# Reading a nanobody interface on GlcG

The nanobody covers a mixed surface of helices and loops on GlcG, a protein from Gammaproteobacteria. Prolines and leucines offer nonpolar footholds, interspersed with an exposed arginine and several acidic side chains.

Target sequence: MSELTLEQANKLISKTLQTAREKEMPPIAVAVLDTGAHLKAFQREDGVSFMRVHIAQAKAWGALGMATDSSAIADRYAQDDLQRGFVNALNAMTGGQLIPLPGGVLVRNSDGLVIGAVGAAGGLSNEDEECVFAAIESLGLHR

Starting nanobody: QVQLQESGGGLVQPGGSLRLSCAASGTTLSIYGAGWYRQAPGKERELVASIDFDGYIYYAESVEGRFTISRDNVKNTLYLQMNSLKPEDTAMYYCRDGLYGSWGQGTQVTVSS

Modelled complex:
Amino acid sequence: MSELTLEQANKLISKTLQTAREKEMPPIAVAVLDTGAHLKAFQREDGVSFMRVHIAQAKAWGALGMATDSSAIADRYAQDDLQRGFVNALNAMTGGQLIPLPGGVLVRNSDGLVIGAVGAAGGLSNEDEECVFAAIESLGLHR
Amino acid sequence: QVQLQESGGGLVQPGGSLRLSCAASGTTLSIYGAGWYRQAPGKERELVASIDFDGYIYYAESVEGRFTISRDNVKNTLYLQMNSLKPEDTAMYYCRDGLYGSWGQGTQVTVSS
Repeated sequence: MSELTLEQANKLISKTLQTAREKEMPPIAVAVLDTGAHLKAFQREDGVSFMRVHIAQAKAWGALGMATDSSAIADRYAQDDLQRGFVNALNAMTGGQLIPLPGGVLVRNSDGLVIGAVGAAGGLSNEDEECVFAAIESLGLHR
Repeated sequence: QVQLQESGGGLVQPGGSLRLSCAASGTTLSIYGAGWYRQAPGKERELVASIDFDGYIYYAESVEGRFTISRDNVKNTLYLQMNSLKPEDTAMYYCRDGLYGSWGQGTQVTVSS
């Protein structure tokens, strides 16, 4: 399987949201992108700001575009001025499509092939990411 | 490395007030956000309040209207003003950063008559 199905995407969202409620986090938005970085599915909880709609998608978009979870992009951005300048240039080139924060996670099949990405935003970014990890694991998919 | 130092806890009577502080280094609270969590004996840590890069604030239902989160971006310090304290607010209070999820050592708040 080389792509997430809509059913898998909706289950990833449901499990991400369920985990966020169990952790009593602020309301979050969750986006699932396909390997072409096109939106496959999206949901947001009541009360989440419109900024989080964009941030959730950008976390997943950046993960696909840089072939790594967005937490690694955040680490890169925090490293030094050269890395910040490069990430800023990539963001400008792509028209503001990525954000260097945890919470965007590549989804892989059992062969290690990337089949999509999930992004979550609304809580603290590290907790957004933990919710996505739990969802991927619960479906027997891989990070 | 992120370092978070909580202070301002103590013993207070029901109805009293306390102000907690969390001085941060190795992270930037105005960019990555941060939150206050608490852990009562025998319970899991729970979110009390958080504030994000855009000033968006979230409160747990149990503290809404009584607690106020704020931050000083120049001092890189997070605050929690706790008013109308109740015995059920008794807990160790922790600061957590939004980038790496680091925890401080905590400050004890005890509300008893």

All structures and binding effects here are computed predictions, not experimental measurements. Each round alters the parent, the best nanobody so far, and substituted residues always belong to the binder.

## Round 1

Leu99 in CDR3 rests against target Pro102. What happens with phenylalanine in its place?

Result: Binding is predicted to be greatly impaired. No reliable pose emerges, perhaps because the ring is too bulky here.

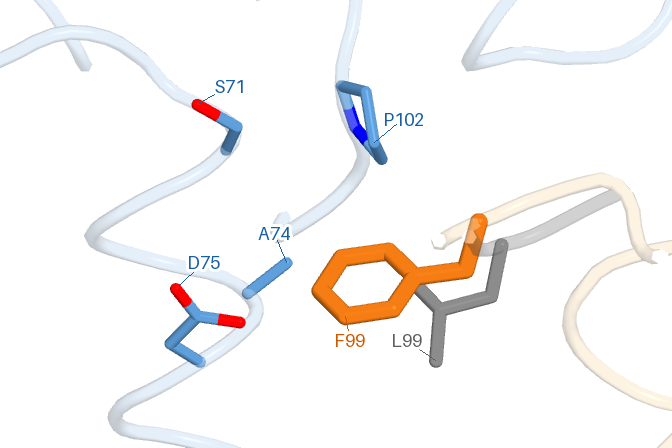
Phenylalanine (orange) in place of Leu99 (gray), with target Ala74, Asp75 and Pro102 in blue. These views use one predicted model apiece and draw its polar contacts as dashes; the description keeps to bonds found in a majority of the models.

## Round 2

Phe53 in CDR2 lies against target Met51 and Ile55. How does valine fare instead?

Result: The substitution is computed to be unfavorable. Valine meets target Leu101, apparently lacking the reach for the old partners, and binder Gly98 loses its backbone hydrogen bond to target Ser125.

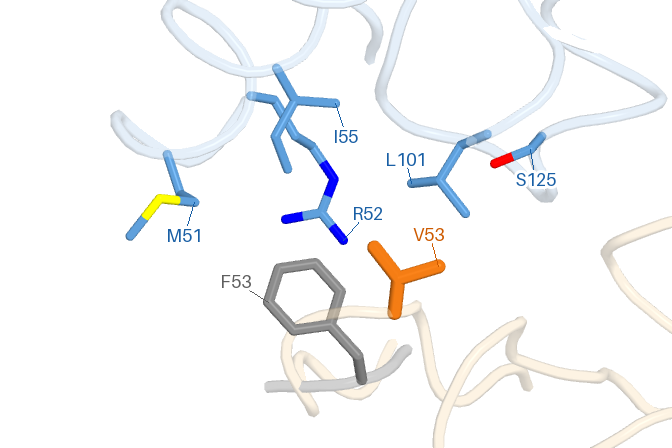
Valine in place of Phe53, with target Met51, Ile55 and Leu101.

## Round 3

Gly98 in CDR3 hydrogen-bonds to target Ser125, backbone to backbone. What does leucine do here?

Result: It is predicted to impair binding severely, and the complex cannot be modelled with confidence. This close approach probably leaves little room for a large side chain.

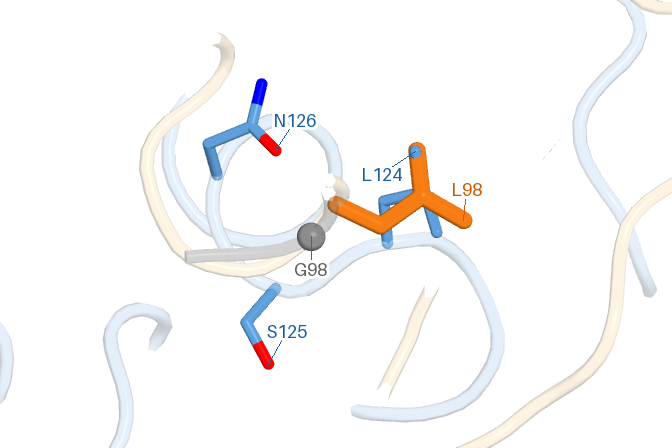
Leucine in place of Gly98, overlaid on the parent's pose, with target Leu124, Ser125 and Asn126.

## Round 4

Asp52 in CDR2 sits against target Arg52 and forms a salt bridge with it. What follows from tyrosine in its place?

Result: The computed effect is unfavorable. Tyrosine settles against target Gly123 and Leu124, which seemingly cannot repay the loss of the salt bridge and of binder Gly98's backbone bond.

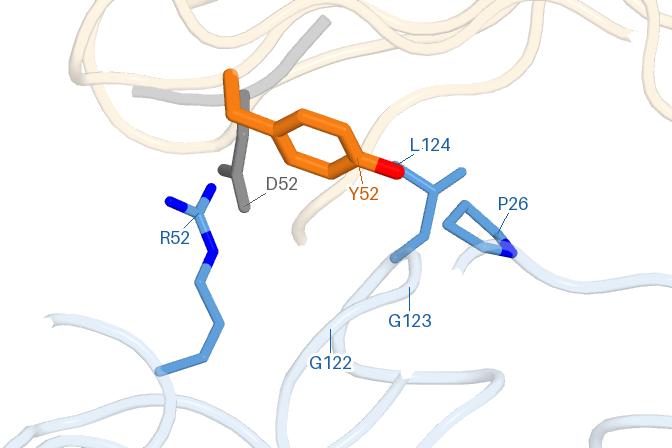
Tyrosine in place of Asp52, with target Arg52, Gly123 and Leu124.

## Round 5

What about alanine in place of Asp52, the same partner of target Arg52?

Result: This is computed to be strongly unfavorable. Alanine only grazes the arginine, and binder Phe53 leaves target Met51. The substitution removes the charge without adding packing, a likely reason it fares below tyrosine.

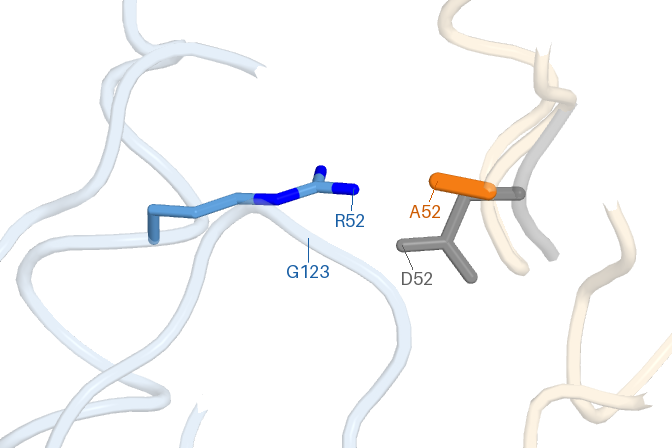
Alanine in place of Asp52, with target Arg52 and Gly123.

## Round 6

Leu99 contacts target Pro102. How does its isomer, isoleucine, compare?

Result: Isoleucine is predicted to impair binding greatly. It keeps the proline contact, but binder Phe53 loses target Met51. Branching nearer the backbone may shift the binder, though the contacts hardly explain so large a penalty.

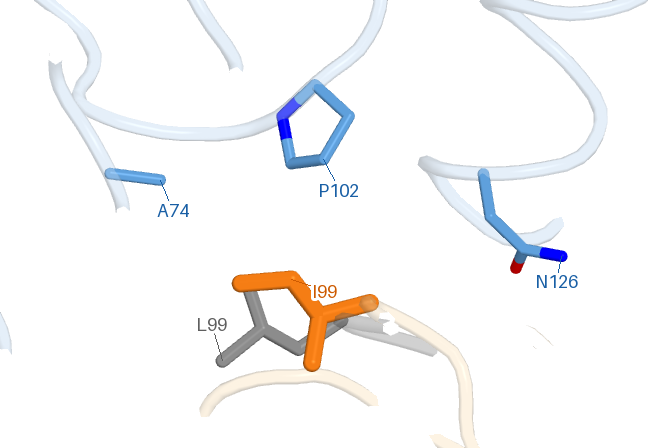
Isoleucine in place of Leu99, with target Ala74, Pro102 and Asn126.

## Round 7

Tyr56 in CDR2 lightly brushes target Pro27, Gly47 and Arg52. What is the effect of glutamate in its place?

Result: Binding is predicted to improve, and Glu56 joins the parent. It forms a salt bridge with target Arg52, already paired with binder Asp52 and Asp54. A charge pair probably offers more than the loosely engaged ring did.

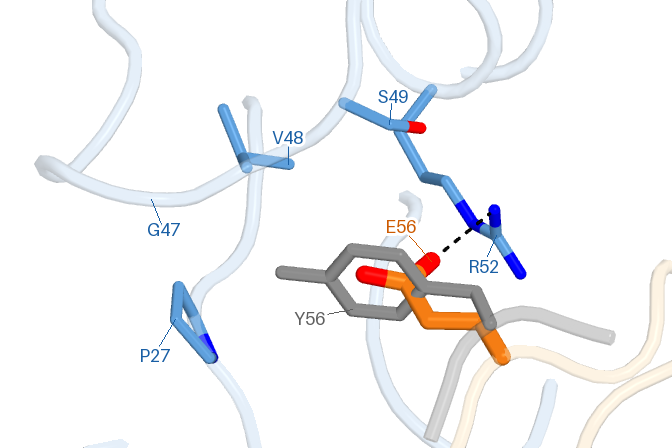
Glutamate in place of Tyr56, with target Pro27, Ser49 and Arg52.

## Round 8

Ile31 in CDR1 makes no lasting target contact. How does tryptophan fare there?

Result: It is computed to be unfavorable. Tryptophan finds no steady partner either, so the contacts leave the penalty unexplained.

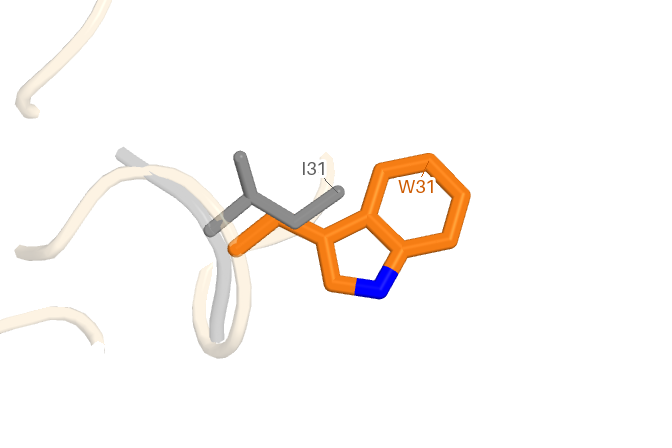
Tryptophan in place of Ile31, with no target residue near enough to show.

## Round 9

Ser50 in CDR2 skims target Pro26 and Leu124. What happens with glycine in its place?

Result: A large impairment of binding is predicted. Glycine has no stable contact, and binder Tyr58 loses target Pro27. Extra backbone flexibility may unsettle CDR2.

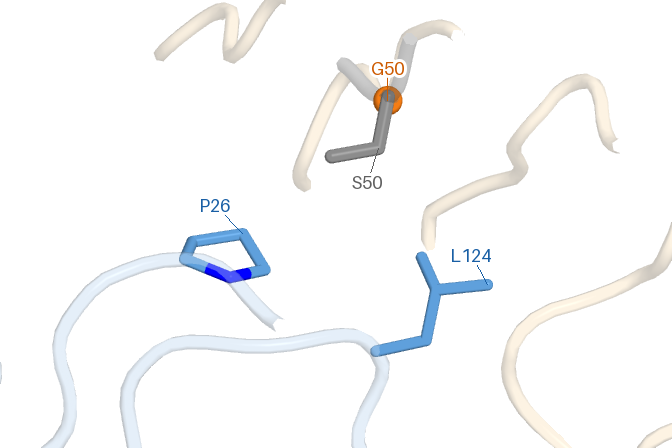
Glycine in place of Ser50, with target Pro26 and Leu124.

## Round 10

Gly35 in CDR1 just reaches target Leu124. What does serine change?

Result: Serine is predicted to impair binding. It grazes target Leu124 and Glu127, while the binder's framework residues Tyr37 and Leu47 lose their packing against target Glu127 and Pro26, respectively. The added atoms may nudge the framework away.

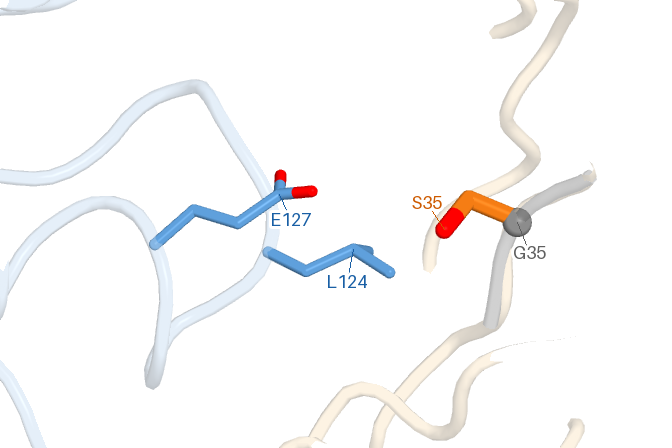
Serine in place of Gly35, with target Leu124 and Glu127.

## Round 11

In CDR1, Ile31 lacks a steady partner and Tyr32 leans on target Leu101. What comes of tryptophan in place of Ile31 together with phenylalanine in place of Tyr32?

Result: The pair is computed to be favorable, and both are carried forward. Trp31 packs against target Tyr77, Pro100 and Leu101 and hydrogen-bonds to that proline's backbone. Phe32 touches target Ala78 and Leu101. Binder Leu99 gains target Ala74, while binder Tyr58 loses target Met25.

Tryptophan alone was unfavorable, so removing the neighboring hydroxyl may let both rings settle on this largely nonpolar patch. Phenylalanine alone is untested.

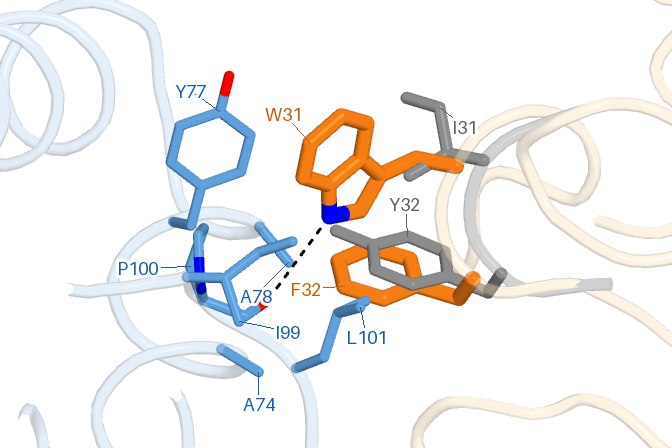
Tryptophan and phenylalanine in place of Ile31 and Tyr32, with target Tyr77, Ala78, Pro100 and Leu101.

## Round 12

In CDR3, Arg96 forms salt bridges with target Glu127 and Glu130, and Leu99 contacts target Ala74 and Pro102. What follows from asparagine in place of Arg96 plus threonine in place of Leu99?

Result: Together they are predicted to impair binding severely. Both new residues make only glancing contacts, and binder Trp31 loses target Tyr77 and Pro100. Lost charge pairing and lost nonpolar packing are both plausible causes and cannot be separated here.

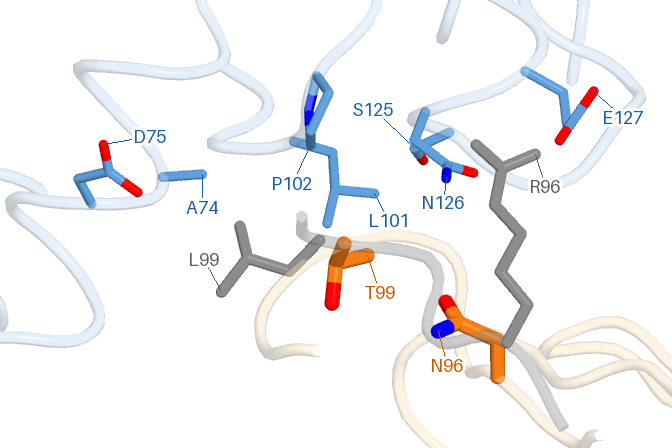
Asparagine and threonine in place of Arg96 and Leu99, with target Ala74, Pro102, Asn126 and Glu127.

## Round 13

Thr28 in CDR1 has no persistent target contact. What does isoleucine do in its place?

Result: The computed effect is strongly unfavorable. Isoleucine also makes no steady contact, yet binder Trp31 loses target Pro100 and Leu101, suggesting an indirect effect on loop shape.

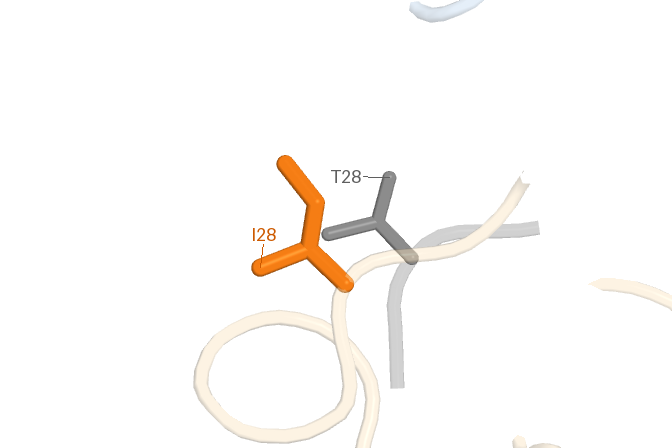
Isoleucine in place of Thr28, with no target residue within drawing range.

## Round 14

Asp52 pairs with target Arg52, while Gly101 in CDR3 brushes target Asn126. How do glutamine in place of Asp52 and histidine in place of Gly101 fare together?

Result: They are predicted to impair binding, despite new contacts. Gln52 hydrogen-bonds to target Arg52 and the Gly122 backbone, and His101 to target Glu129 and Glu130. However, position 52 loses its salt bridge, and binder Trp31 its bond to target Pro100. These losses may outweigh the gains, though neither substitution can be blamed alone.

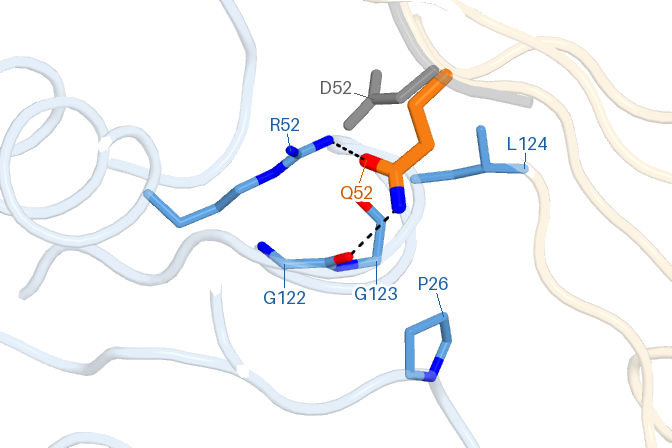
Glutamine in place of Asp52, with target Arg52, Gly122 and Gly123.

## Round 15

Leu99 sits against target Ala74 and Pro102. What happens with arginine in its place?

Result: Arginine is computed to be unfavorable. It trades that packing for a salt bridge with target Asp75, which loses its hydrogen bond and packing with binder Tyr100. The new pair appears to displace useful contacts.

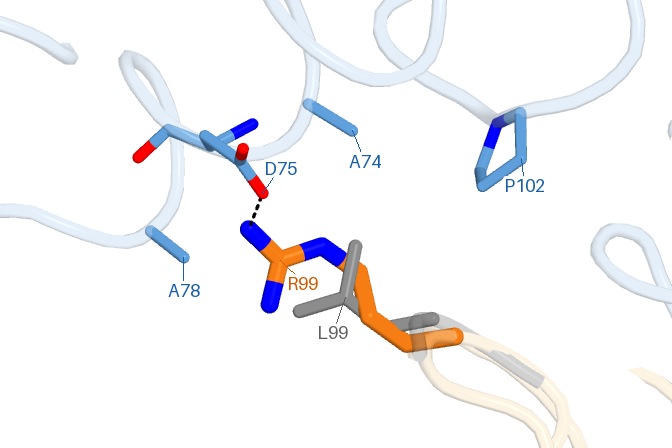
Arginine in place of Leu99, with target Ala74, Asp75 and Pro102.

## Round 16

Phe32 lies against target Ala78 and Leu101. How does leucine compare?

Result: Binding is predicted to be greatly impaired. Leucine scarcely reaches target Leu101, and binder Trp31 loses target Tyr77 and Pro100. The phenyl ring probably both fills space and supports its neighbor.

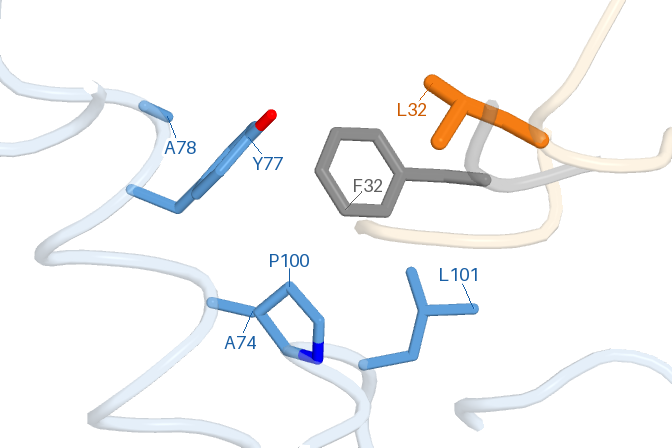
Leucine in place of Phe32, with target Tyr77, Ala78, Pro100 and Leu101.

## Round 17

In the current parent, Gly98 shares a backbone hydrogen bond with target Asn126. What does serine do here?

Result: Serine is predicted to improve binding and is kept. It preserves that bond, adds one to the backbone of target Ser125 and packs against target Leu124. A small polar side chain apparently fits where leucine did not.

Binder Trp31 exchanges target Pro100 and Leu101 for Arg84, while binder Phe32 gains target Tyr77 and binder Phe53 gains target Ile99. These shifts may also contribute.

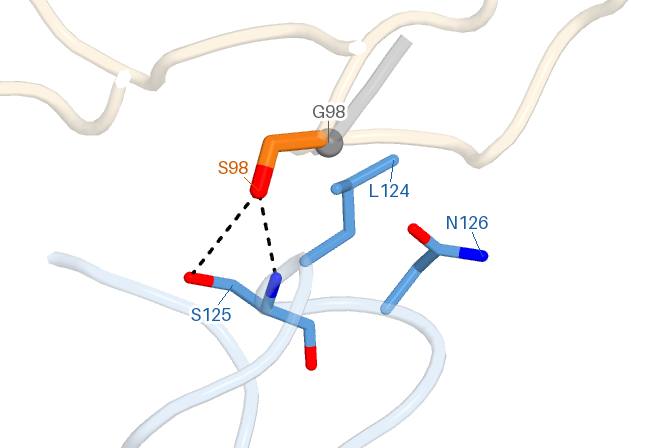
Serine in place of Gly98, with target Leu124, Ser125 and Asn126.

## What GlcG wants from a binder

The best design carries Trp31, Phe32, Glu56 and Ser98, and is computed to be far more favorable than the start.

Final nanobody: QVQLQESGGGLVQPGGSLRLSCAASGTTLSWFGAGWYRQAPGKERELVASIDFDGEIYYAESVEGRFTISRDNVKNTLYLQMNSLKPEDTAMYYCRDSLYGSWGQGTQVTVSS

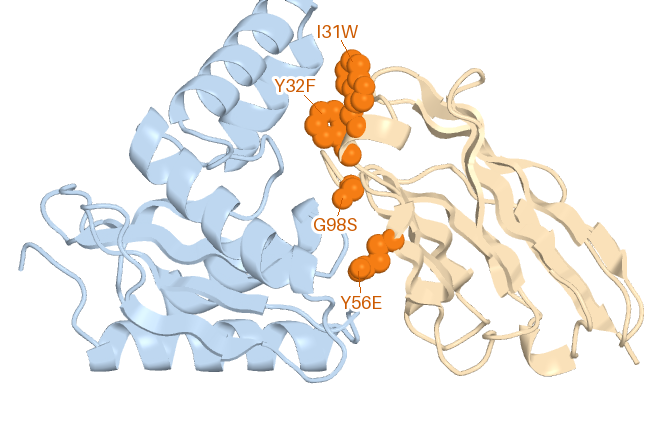
The final complex, with GlcG pale blue, the nanobody pale orange and the substituted side chains as orange spheres.

The predictions favor acidic residues at binder positions 52, 54 and 56 around target Arg52, and retaining binder Arg96 opposite target Glu127, although positions 54 and 96 are never varied alone. They favor the binder's Trp31 and Phe32 as a pair near target Tyr77, and its Phe53 beside target Ile55. In CDR3, they prefer a small hydrogen-bonding serine at 98 and specifically leucine at 99, against target Ala74 and Pro102.

They argue against neutralizing binder position 52, shrinking the rings at 32 or 53, and putting a bulky residue at 98. They also favor keeping binder Thr28, Gly35 and Ser50, which touch the target little or not at all but may position the residues that do.